The target was large ribosomal subunit protein bL21m from Saccharomyces cerevisiae.

Target sequence: STKAKTTKTDTTPLKLSNELYAIFKIHNRPYLVTEGDRVILPFKLKQAEVGDILNMTDVTTLGSRNYKLVGHPINTSLYTLKATVVGKTKRAFQTREVTKRRNRRVRHAKSKGDLTILRISELSMN

Starting nanobody, numbered sequentially along the chain: EVQLLESGGGLVQPGGSLRLSCAASGFTSSFGFMSWVRQAPGKGPEWVSGIIWADGETYYAASVKGRFTISRDNSKNTLYLQMNSLRAEDTAVYYCARDVNLEYYDEGAPRGQGTLVTVSS

Structure prediction before any mutation:
């Protein structure tokens, strides 16, 4: 199709793919997920209860085998990313080693506080 | 839930090579971000390498870059780690893991039982 200016993102290559992943951020922390993944958030979601379904909106990447859409963030009309709250629990207070993936520096993180456990229940292109 | 089974570990001399495999099952269609993580006796886990399954983009820890190669075979649902130029400090139990946190390896991530690699004269 022909356009005088580009205001529409073409998502057809992602709609045709069966290996979709998303990168989304919560509290500026990136998570890469596919449908069915479990995500452990290091905080309490005050307004959510176990069983609630959340729509994730800060998605910065939608990708597949051959195609990738990047946004800051991607327009929420283009995708559906739902997470179901499957648990709310507390981390035992302790110091533990945490290894950053892109830096070899080992650091100790103290963990105390609430955890929210999500299951990615839907990831699809609209 | 993904189920993971590592294999291919063994005893090897310094400078030698090994190829680790991770058979994955219990999947729908995609494995997301998959990693190799190792744990030496008395130490915490160390992330080694990762791959975005869909597009094949790979990542390595500085300690192994240039010596190790991560790959996957989509037709066999299998993740690999080719380890060359092995050193005594590479001795560890190696695990493959389904990983979602892009900043840190999350010790709660699903992983297999591990396969032991011993590098010794």
């Amino acid at each position: 199709s022909t356009k005088a200016k580009t205001t529409k993102t073409d998502t057809t290559p992602l709609k045709l793919s069966n290996e979709l992943y998303a990168i989304f951020k919560i509290h500026n922390r990136p998570y890469l997920v596919t449908e069915g993944d479990r995500v452990i958030l290091p905080f309490k979601l005050k307004q959510a209860e176990v069983g609630d379904i959340l729509n994730m909106t800060d998605v910065t990447t939608l990708g597949s085998r051959n195609y990738k859409l990047v946004g800051h963030p991607i327009n929420t009309s283009l995708y559906t990313l739902k997470a179901t709250v499957v648990g709310k629990t507390k981390r035992a207070f302790q110091t533990r080693e945490v290894t950053k993936r892109r830096n070899r520096r080992v650091r100790h993180a103290k963990s105390k506080g609430d955890l929210t456990i999500l299951r990615i229940s839907e990831l699809s292109m609209n | 839930e993904v189920q993971l089974l590592e294999s291919g570990g063994g005893l090897v001399q310094p400078g030698g090579s090994l190829r680790l495999s991770c058979a994955a099952s219990g999947f729908t269609s995609s494995f997301g971000f998959m990693s190799w993580v190792r744990q030496a006796p008395g130490k915490g886990p160390e992330w080694v390498s990762g791959i975005i399954w869909a597009d094949g983009e790979t990542y390595y820890a500085a300690s192994v870059k240039g010596r190790f190669t991560i790959s996957r075979d989509n037709s066999k649902n299998t993740l690999y780690l080719q380890m060359n130029s092995l050193r005594a400090e590479d001795t560890a139990v190696y695990y493959c893991a389904r990983d979602v946190n892009l900043e840190y390896y999350d010790e709660g991530a699903p992983r297999g039982q591990g396969t032991l690699v011993t590098v010794s004269s």

All structures and effects on binding described here were a prediction model's estimates, plausible perhaps, but never measured.

Mutant 1 carried D55G in CDR2 and scored about level with the starting design, which remained the reference. The aspartate had formed a hydrogen bond with target Y21 and a salt bridge with target K68, whereas glycine only grazed target R65. New contacts elsewhere, including binder W47 against target T99, may have offset the loss.

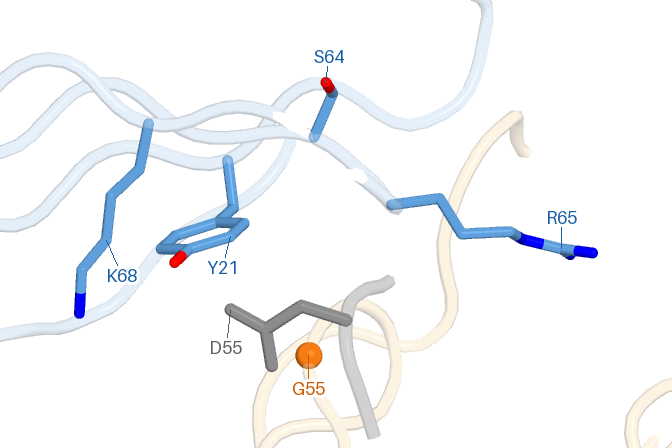
D55G beside target Y21, S64, R65 and K68, with the old side chain in gray, the new one in orange and target residues in blue. These views use one predicted model apiece and draw its polar contacts as dashes; only those that persist from model to model count as bonds in the text.

Mutant 2 combined E57D in CDR2 with E103Y and G108F in CDR3. It scored far above the reference and replaced it. Binder G108 had offered a backbone hydrogen bond to target R38; in a shifted pose, F108 lay against target I40, R91 and L115. Binder D57 kept the salt bridge to target K68, position 103 lost its hold on target P30, and binder E107 gained a salt bridge to target R91. Covering a largely nonpolar patch with a ring plausibly helped, though no edit was tested alone.

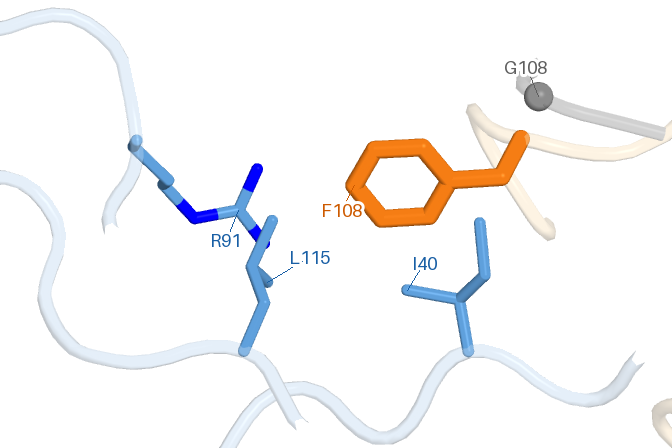
G108F with target I40, R91 and L115.

Mutant 3, F33Y in CDR1, scored slightly above the reference and was carried forward. Both rings rested on target L32, and binder Y103 now reached target P30. The added hydroxyl had no evident partner, so the small gain may have been indirect.

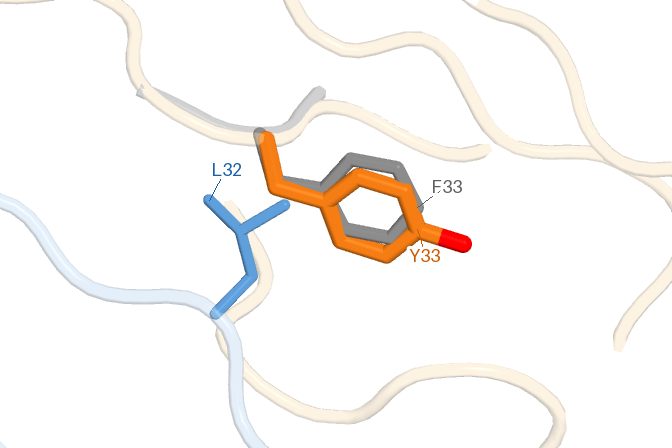
F33Y next to target L32.

With A54K in CDR2, mutant 4 scored below the reference. Alanine had touched target Y21, while lysine lay against target R65, bringing like charges together. Repulsion was a likely cost, and binder R98 also lost its hydrogen bond to target T34.

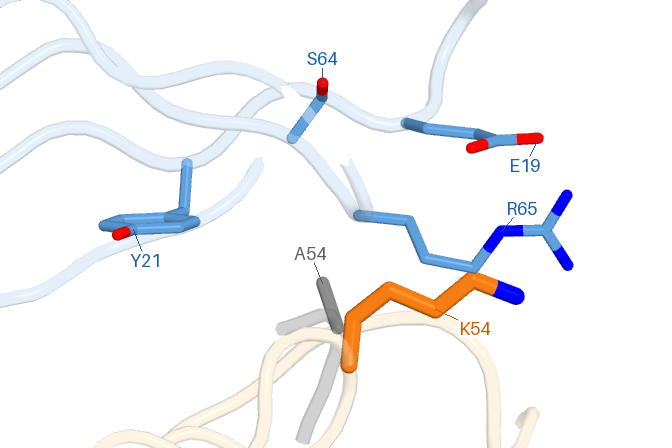
A54K among target E19, Y21, S64 and R65.

Mutant 5 made the edit A54I, scored slightly above the reference and took its place. Isoleucine kept the contact with target Y21 and extended to E19, S64 and R65, while binder D55 also settled against target R65. A larger, uncharged side chain appeared to fill this site better than a methyl group.

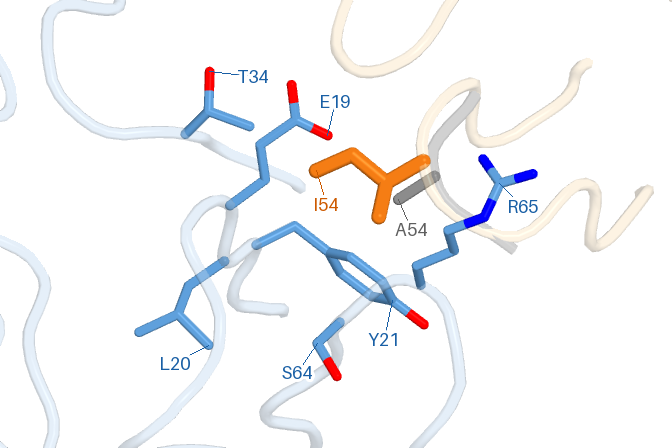
A54I with target E19, Y21, S64 and R65 nearby.

Mutant 6 joined I52F in CDR2 to R98N and V100W in CDR3, and scored far below the reference. Binder I52 had sat against target Y21 and L32, binder R98 had paired with target D37, and binder V100 had fitted against target V33 and V39. The mutant could not be placed reliably. Crowding at the two aliphatic positions and loss of the salt bridge were both possible causes.

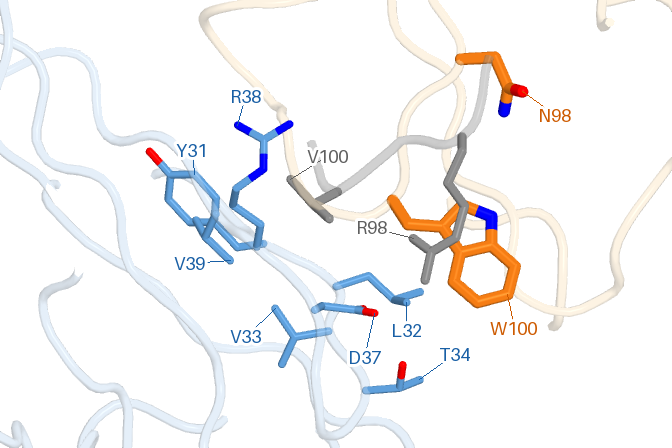
V100W and R98N near target L32, V33, D37 and V39.

I54F, the only edit in mutant 7, scored below the reference. The ring reached target L20 and T34 but gave up S64. Binder D55 also lost contact with target R65, as did binder F108 with target R91, suggesting that the ring was accommodated at the expense of other parts of the interface.

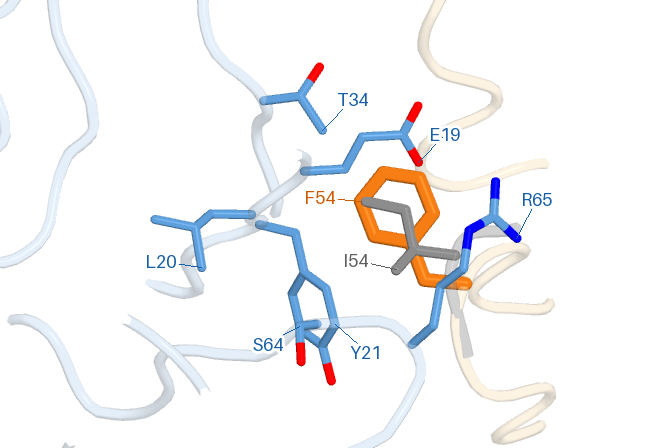
I54F among target E19, L20, Y21, T34, S64 and R65.

Mutant 8 carried D57E, V100A and F108G and scored far below the reference. Binder E57 still paired with target K68. Binder A100 kept the backbone hydrogen bond to target L32 but traded target V33 for Y31, and G108 merely brushed target I40 and R91. The salt bridge from binder E107 to target R91 also disappeared, although binder D106 formed one instead. Reduced nonpolar contact in CDR3 seemed the likeliest explanation.

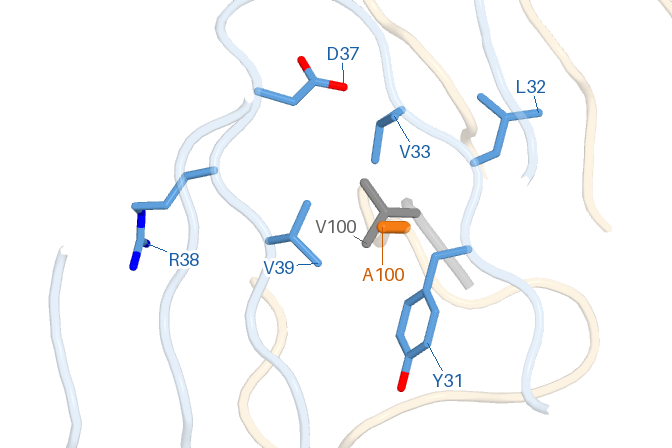
V100A beside target Y31, L32, V33 and V39.

Together, I54E, D55M and R98N put the score of mutant 9 far below the reference. No dependable pose emerged. The edits placed an acid where isoleucine had touched target E19, and removed the side chains that bonded to target Y21 and D37. Any of these could have contributed.

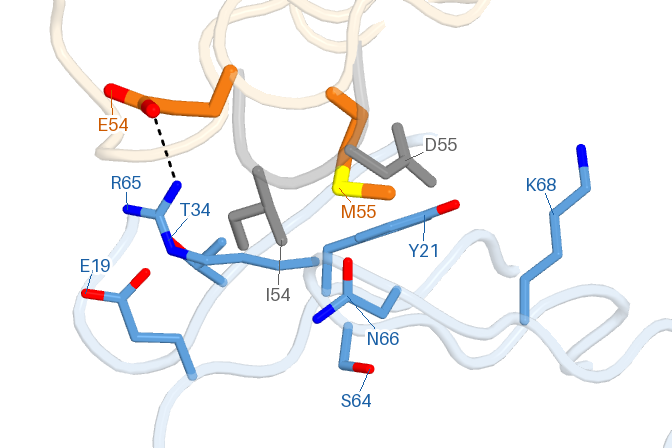
D55M and I54E near target E19, Y21, R65 and K68.

Mutant 10, N101D in CDR3, scored far below the reference. Asparagine had lain against target Y31, and with aspartate the binder's placement became uncertain. Since the two are almost the same size, the negative charge or the loss of the amide's hydrogen-bond donor was a more likely cause than crowding.

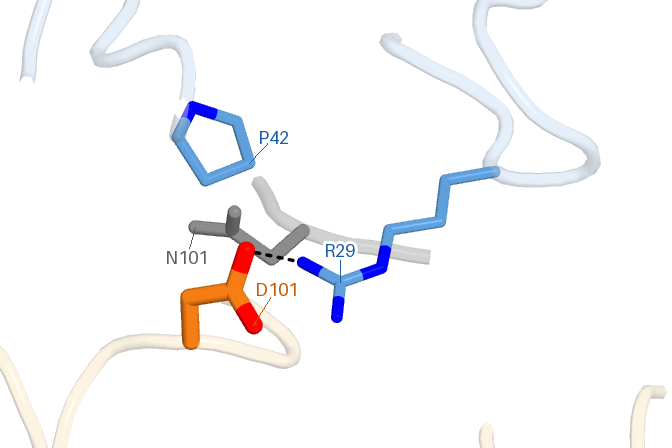
N101D with target R29 and P42, the old binder laid onto the new pose.

Mutant 11 had three CDR2 edits, I54S, D57E and T58A, and scored below the reference. Serine only skimmed the surface that isoleucine had covered, and binder D55 no longer nestled against target Y21 and R65. Binder E57 kept the salt bridge to target K68, and position 58 had no lasting contact in either form. The contacts thus pointed toward position 54, without isolating it.

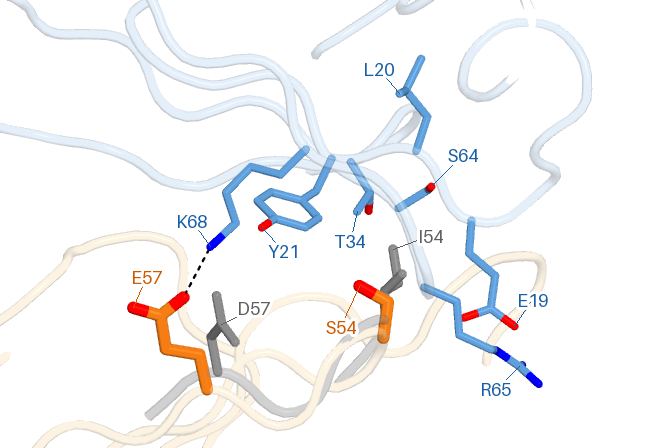
I54S and D57E with target E19, Y21, S64, R65 and K68.

Y33V, Y103F and F108N came together in mutant 12, which scored far below the reference. Its pose was too uncertain to read. The edits removed the ring that had met target L32 and the one that had covered target I40, R91 and L115. These losses probably mattered more than dropping a hydroxyl from binder Y103, which had touched target P30.

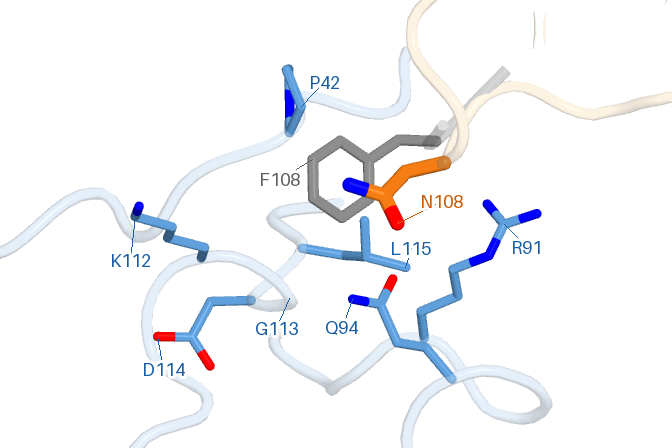
F108N near target P42, R91, Q94 and L115, with the old binder superimposed on the new pose.

Mutant 13 combined S30Q and G32N in CDR1 with D55W, and its score fell far below the reference. Binder Q30 gained hydrogen bonds to target E19 and R65, while N32 found no steady partner. Binder W55 kept a hydrogen bond to target Y21 and spread over target N66, Y67 and K68. However, the pose shifted, separating binder Y33, I52 and I54 from target L32, Y21 and E19, respectively. The new contacts apparently did not repay those they displaced.

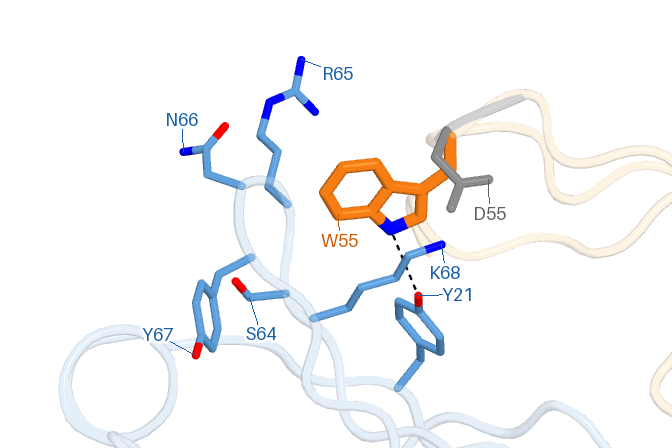
D55W with target Y21, N66, Y67 and K68, the old binder overlaid on the new pose.

Mutant 14, E107D in CDR3, scored slightly below the reference. Both acids formed a salt bridge with target R91, so the contacts did not explain the difference. The longer glutamate may simply have reached its partner more comfortably.

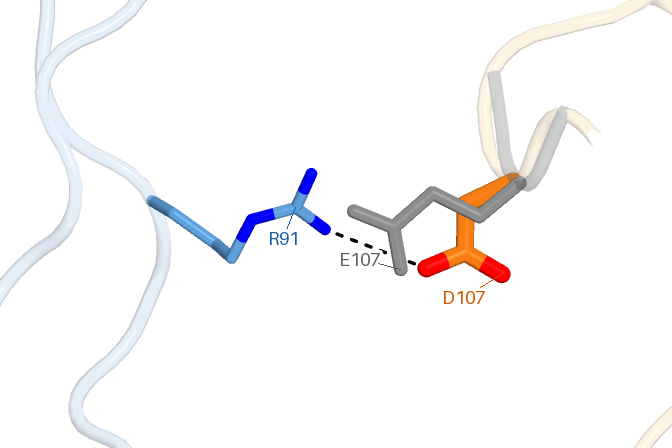
E107D beside target R91.

With Y33V, D57W and F108W, mutant 15 scored far below the reference. It yielded no trustworthy pose. The edits shrank the side chain facing target L32, removed the acid paired with target K68, and enlarged the ring over target I40, R91 and L115. Whether tryptophan alone would be tolerated at binder position 108 remained open.

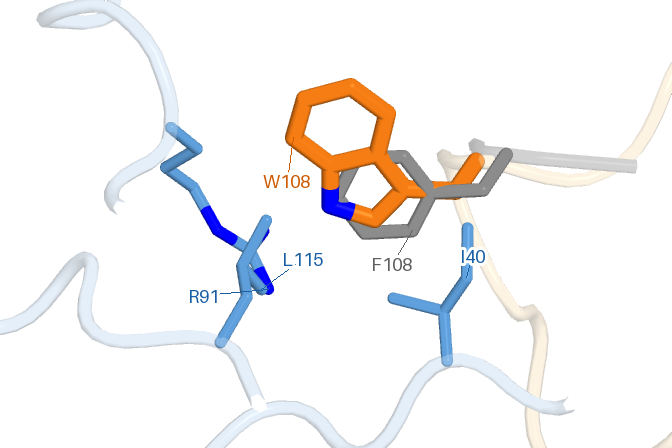
F108W with target I40, R91 and L115.

Mutant 16 carried I54Q and scored below the reference. Glutamine added a hydrogen bond to the backbone of target E19 and still touched Y21 and S64, but no longer R65. As with phenylalanine here, binder D55 and F108 lost their respective contacts with target R65 and R91. The extra hydrogen bond seemed to be worth less than the fit of isoleucine.

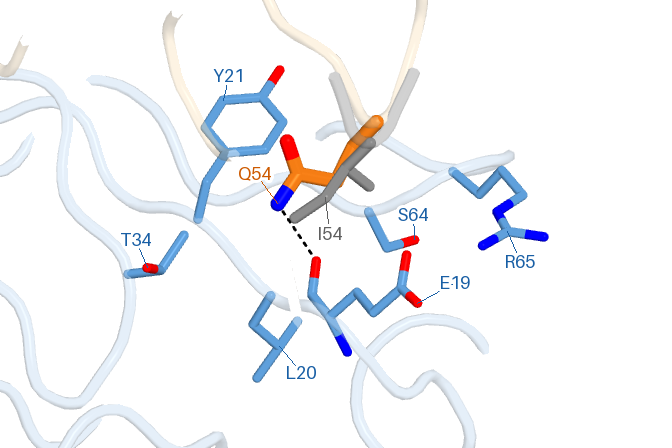
I54Q among target E19, Y21, S64 and R65.

I54Y, N101V and F108E, combined in mutant 17, scored far below the reference. Binder Y54 exchanged target S64 and R65 for T34, and binder V101 still met target Y31. Binder E108 touched target I40 and formed a salt bridge with R91, but left L115. Binder V100 also came away from target V33 and V39. The new charge pair apparently could not make up for the packing lost across both loops.

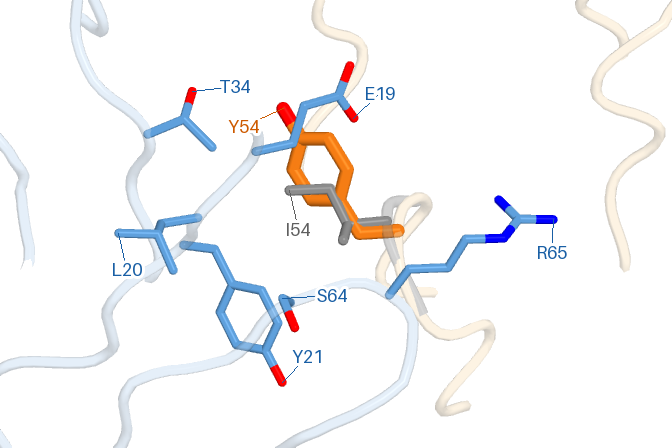
I54Y near target E19, Y21, T34, S64 and R65.

Mutant 18 made the single edit N101W and scored far below the reference. With tryptophan replacing the asparagine against target Y31, no reliable complex was predicted. Bulk was a plausible cause, and together with N101D this suggested a position sensitive to both size and charge.

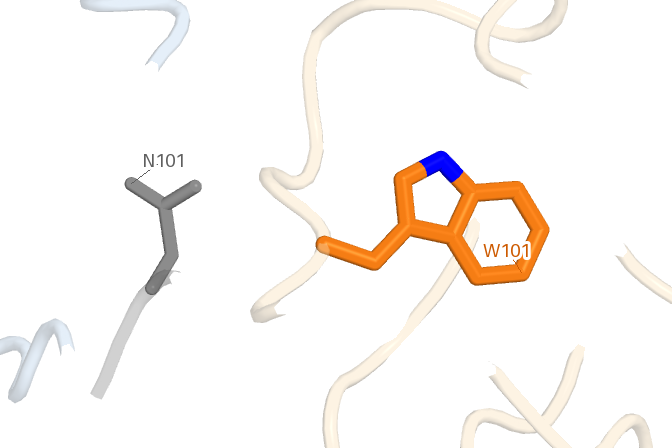
N101W with the old binder laid onto the new pose and no target residue close enough to be drawn.

Mutant 19 carried I52F, Y103W and F108G, and scored far below the reference. The binder had no well-defined position on the target. Larger rings facing target Y21, L32 and P30 may have fitted poorly, while glycine left no side chain to cover target I40, R91 and L115. These effects could not be separated.

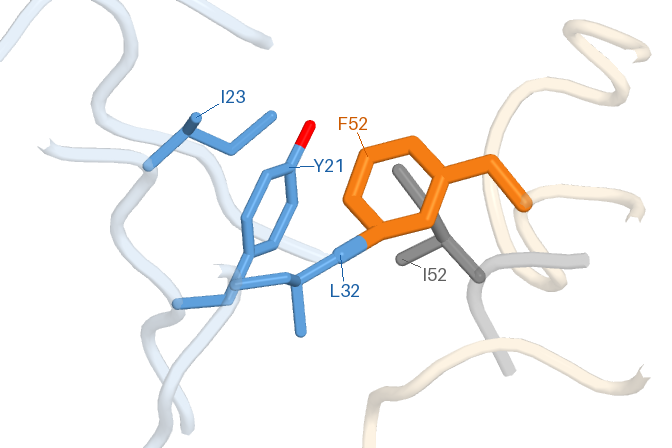
I52F beside target Y21, I23 and L32.

The best design overall was mutant 5, which carried F33Y, A54I, E57D, E103Y and G108F. It scored far above the starting nanobody, and its interface was predicted with confidence.

Final sequence: EVQLLESGGGLVQPGGSLRLSCAASGFTSSFGYMSWVRQAPGKGPEWVSGIIWIDGDTYYAASVKGRFTISRDNSKNTLYLQMNSLRAEDTAVYYCARDVNLYYYDEFAPRGQGTLVTVSS

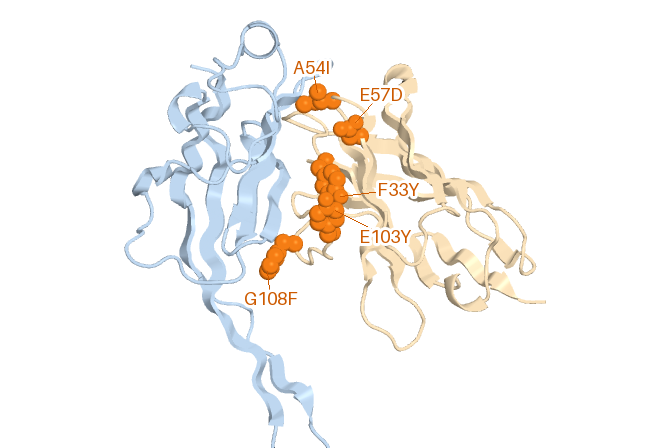
The whole final complex, with the target in pale blue, the binder in pale orange and the side chains that differ from the start as orange spheres.

The predictions favored a binder whose CDR3 ran along target residues P30 to V33, with V100 and L102 making backbone hydrogen bonds to target L32 and P30 and adding aliphatic packing. Between them, the small, neutral N101 suited target Y31, while binder Y103 and Y104 rested on target P30 and R29. An aromatic F108 covered target I40, R91 and L115. Every mutant that replaced it scored far below the reference, though always alongside other edits.

In the other loops, the predictions favored tyrosine at binder position 33 against target L32, and branched aliphatic residues at 52 and 54 around target Y21, which also formed a hydrogen bond with binder D55. Complementary charges completed the modelled interface: binder D57 with target K68, binder R98 with target D37, and binder E107, slightly preferred over aspartate, with target R91.

Single edits argued against lysine, phenylalanine or glutamine at binder position 54, and strongly against aspartate or tryptophan at 101. Combined edits suggested, less directly, avoiding large rings at 52 and 100 and keeping R98. New hydrogen bonds or salt bridges did not improve predicted binding in the mutants that lost packing around binder positions 54 and 108.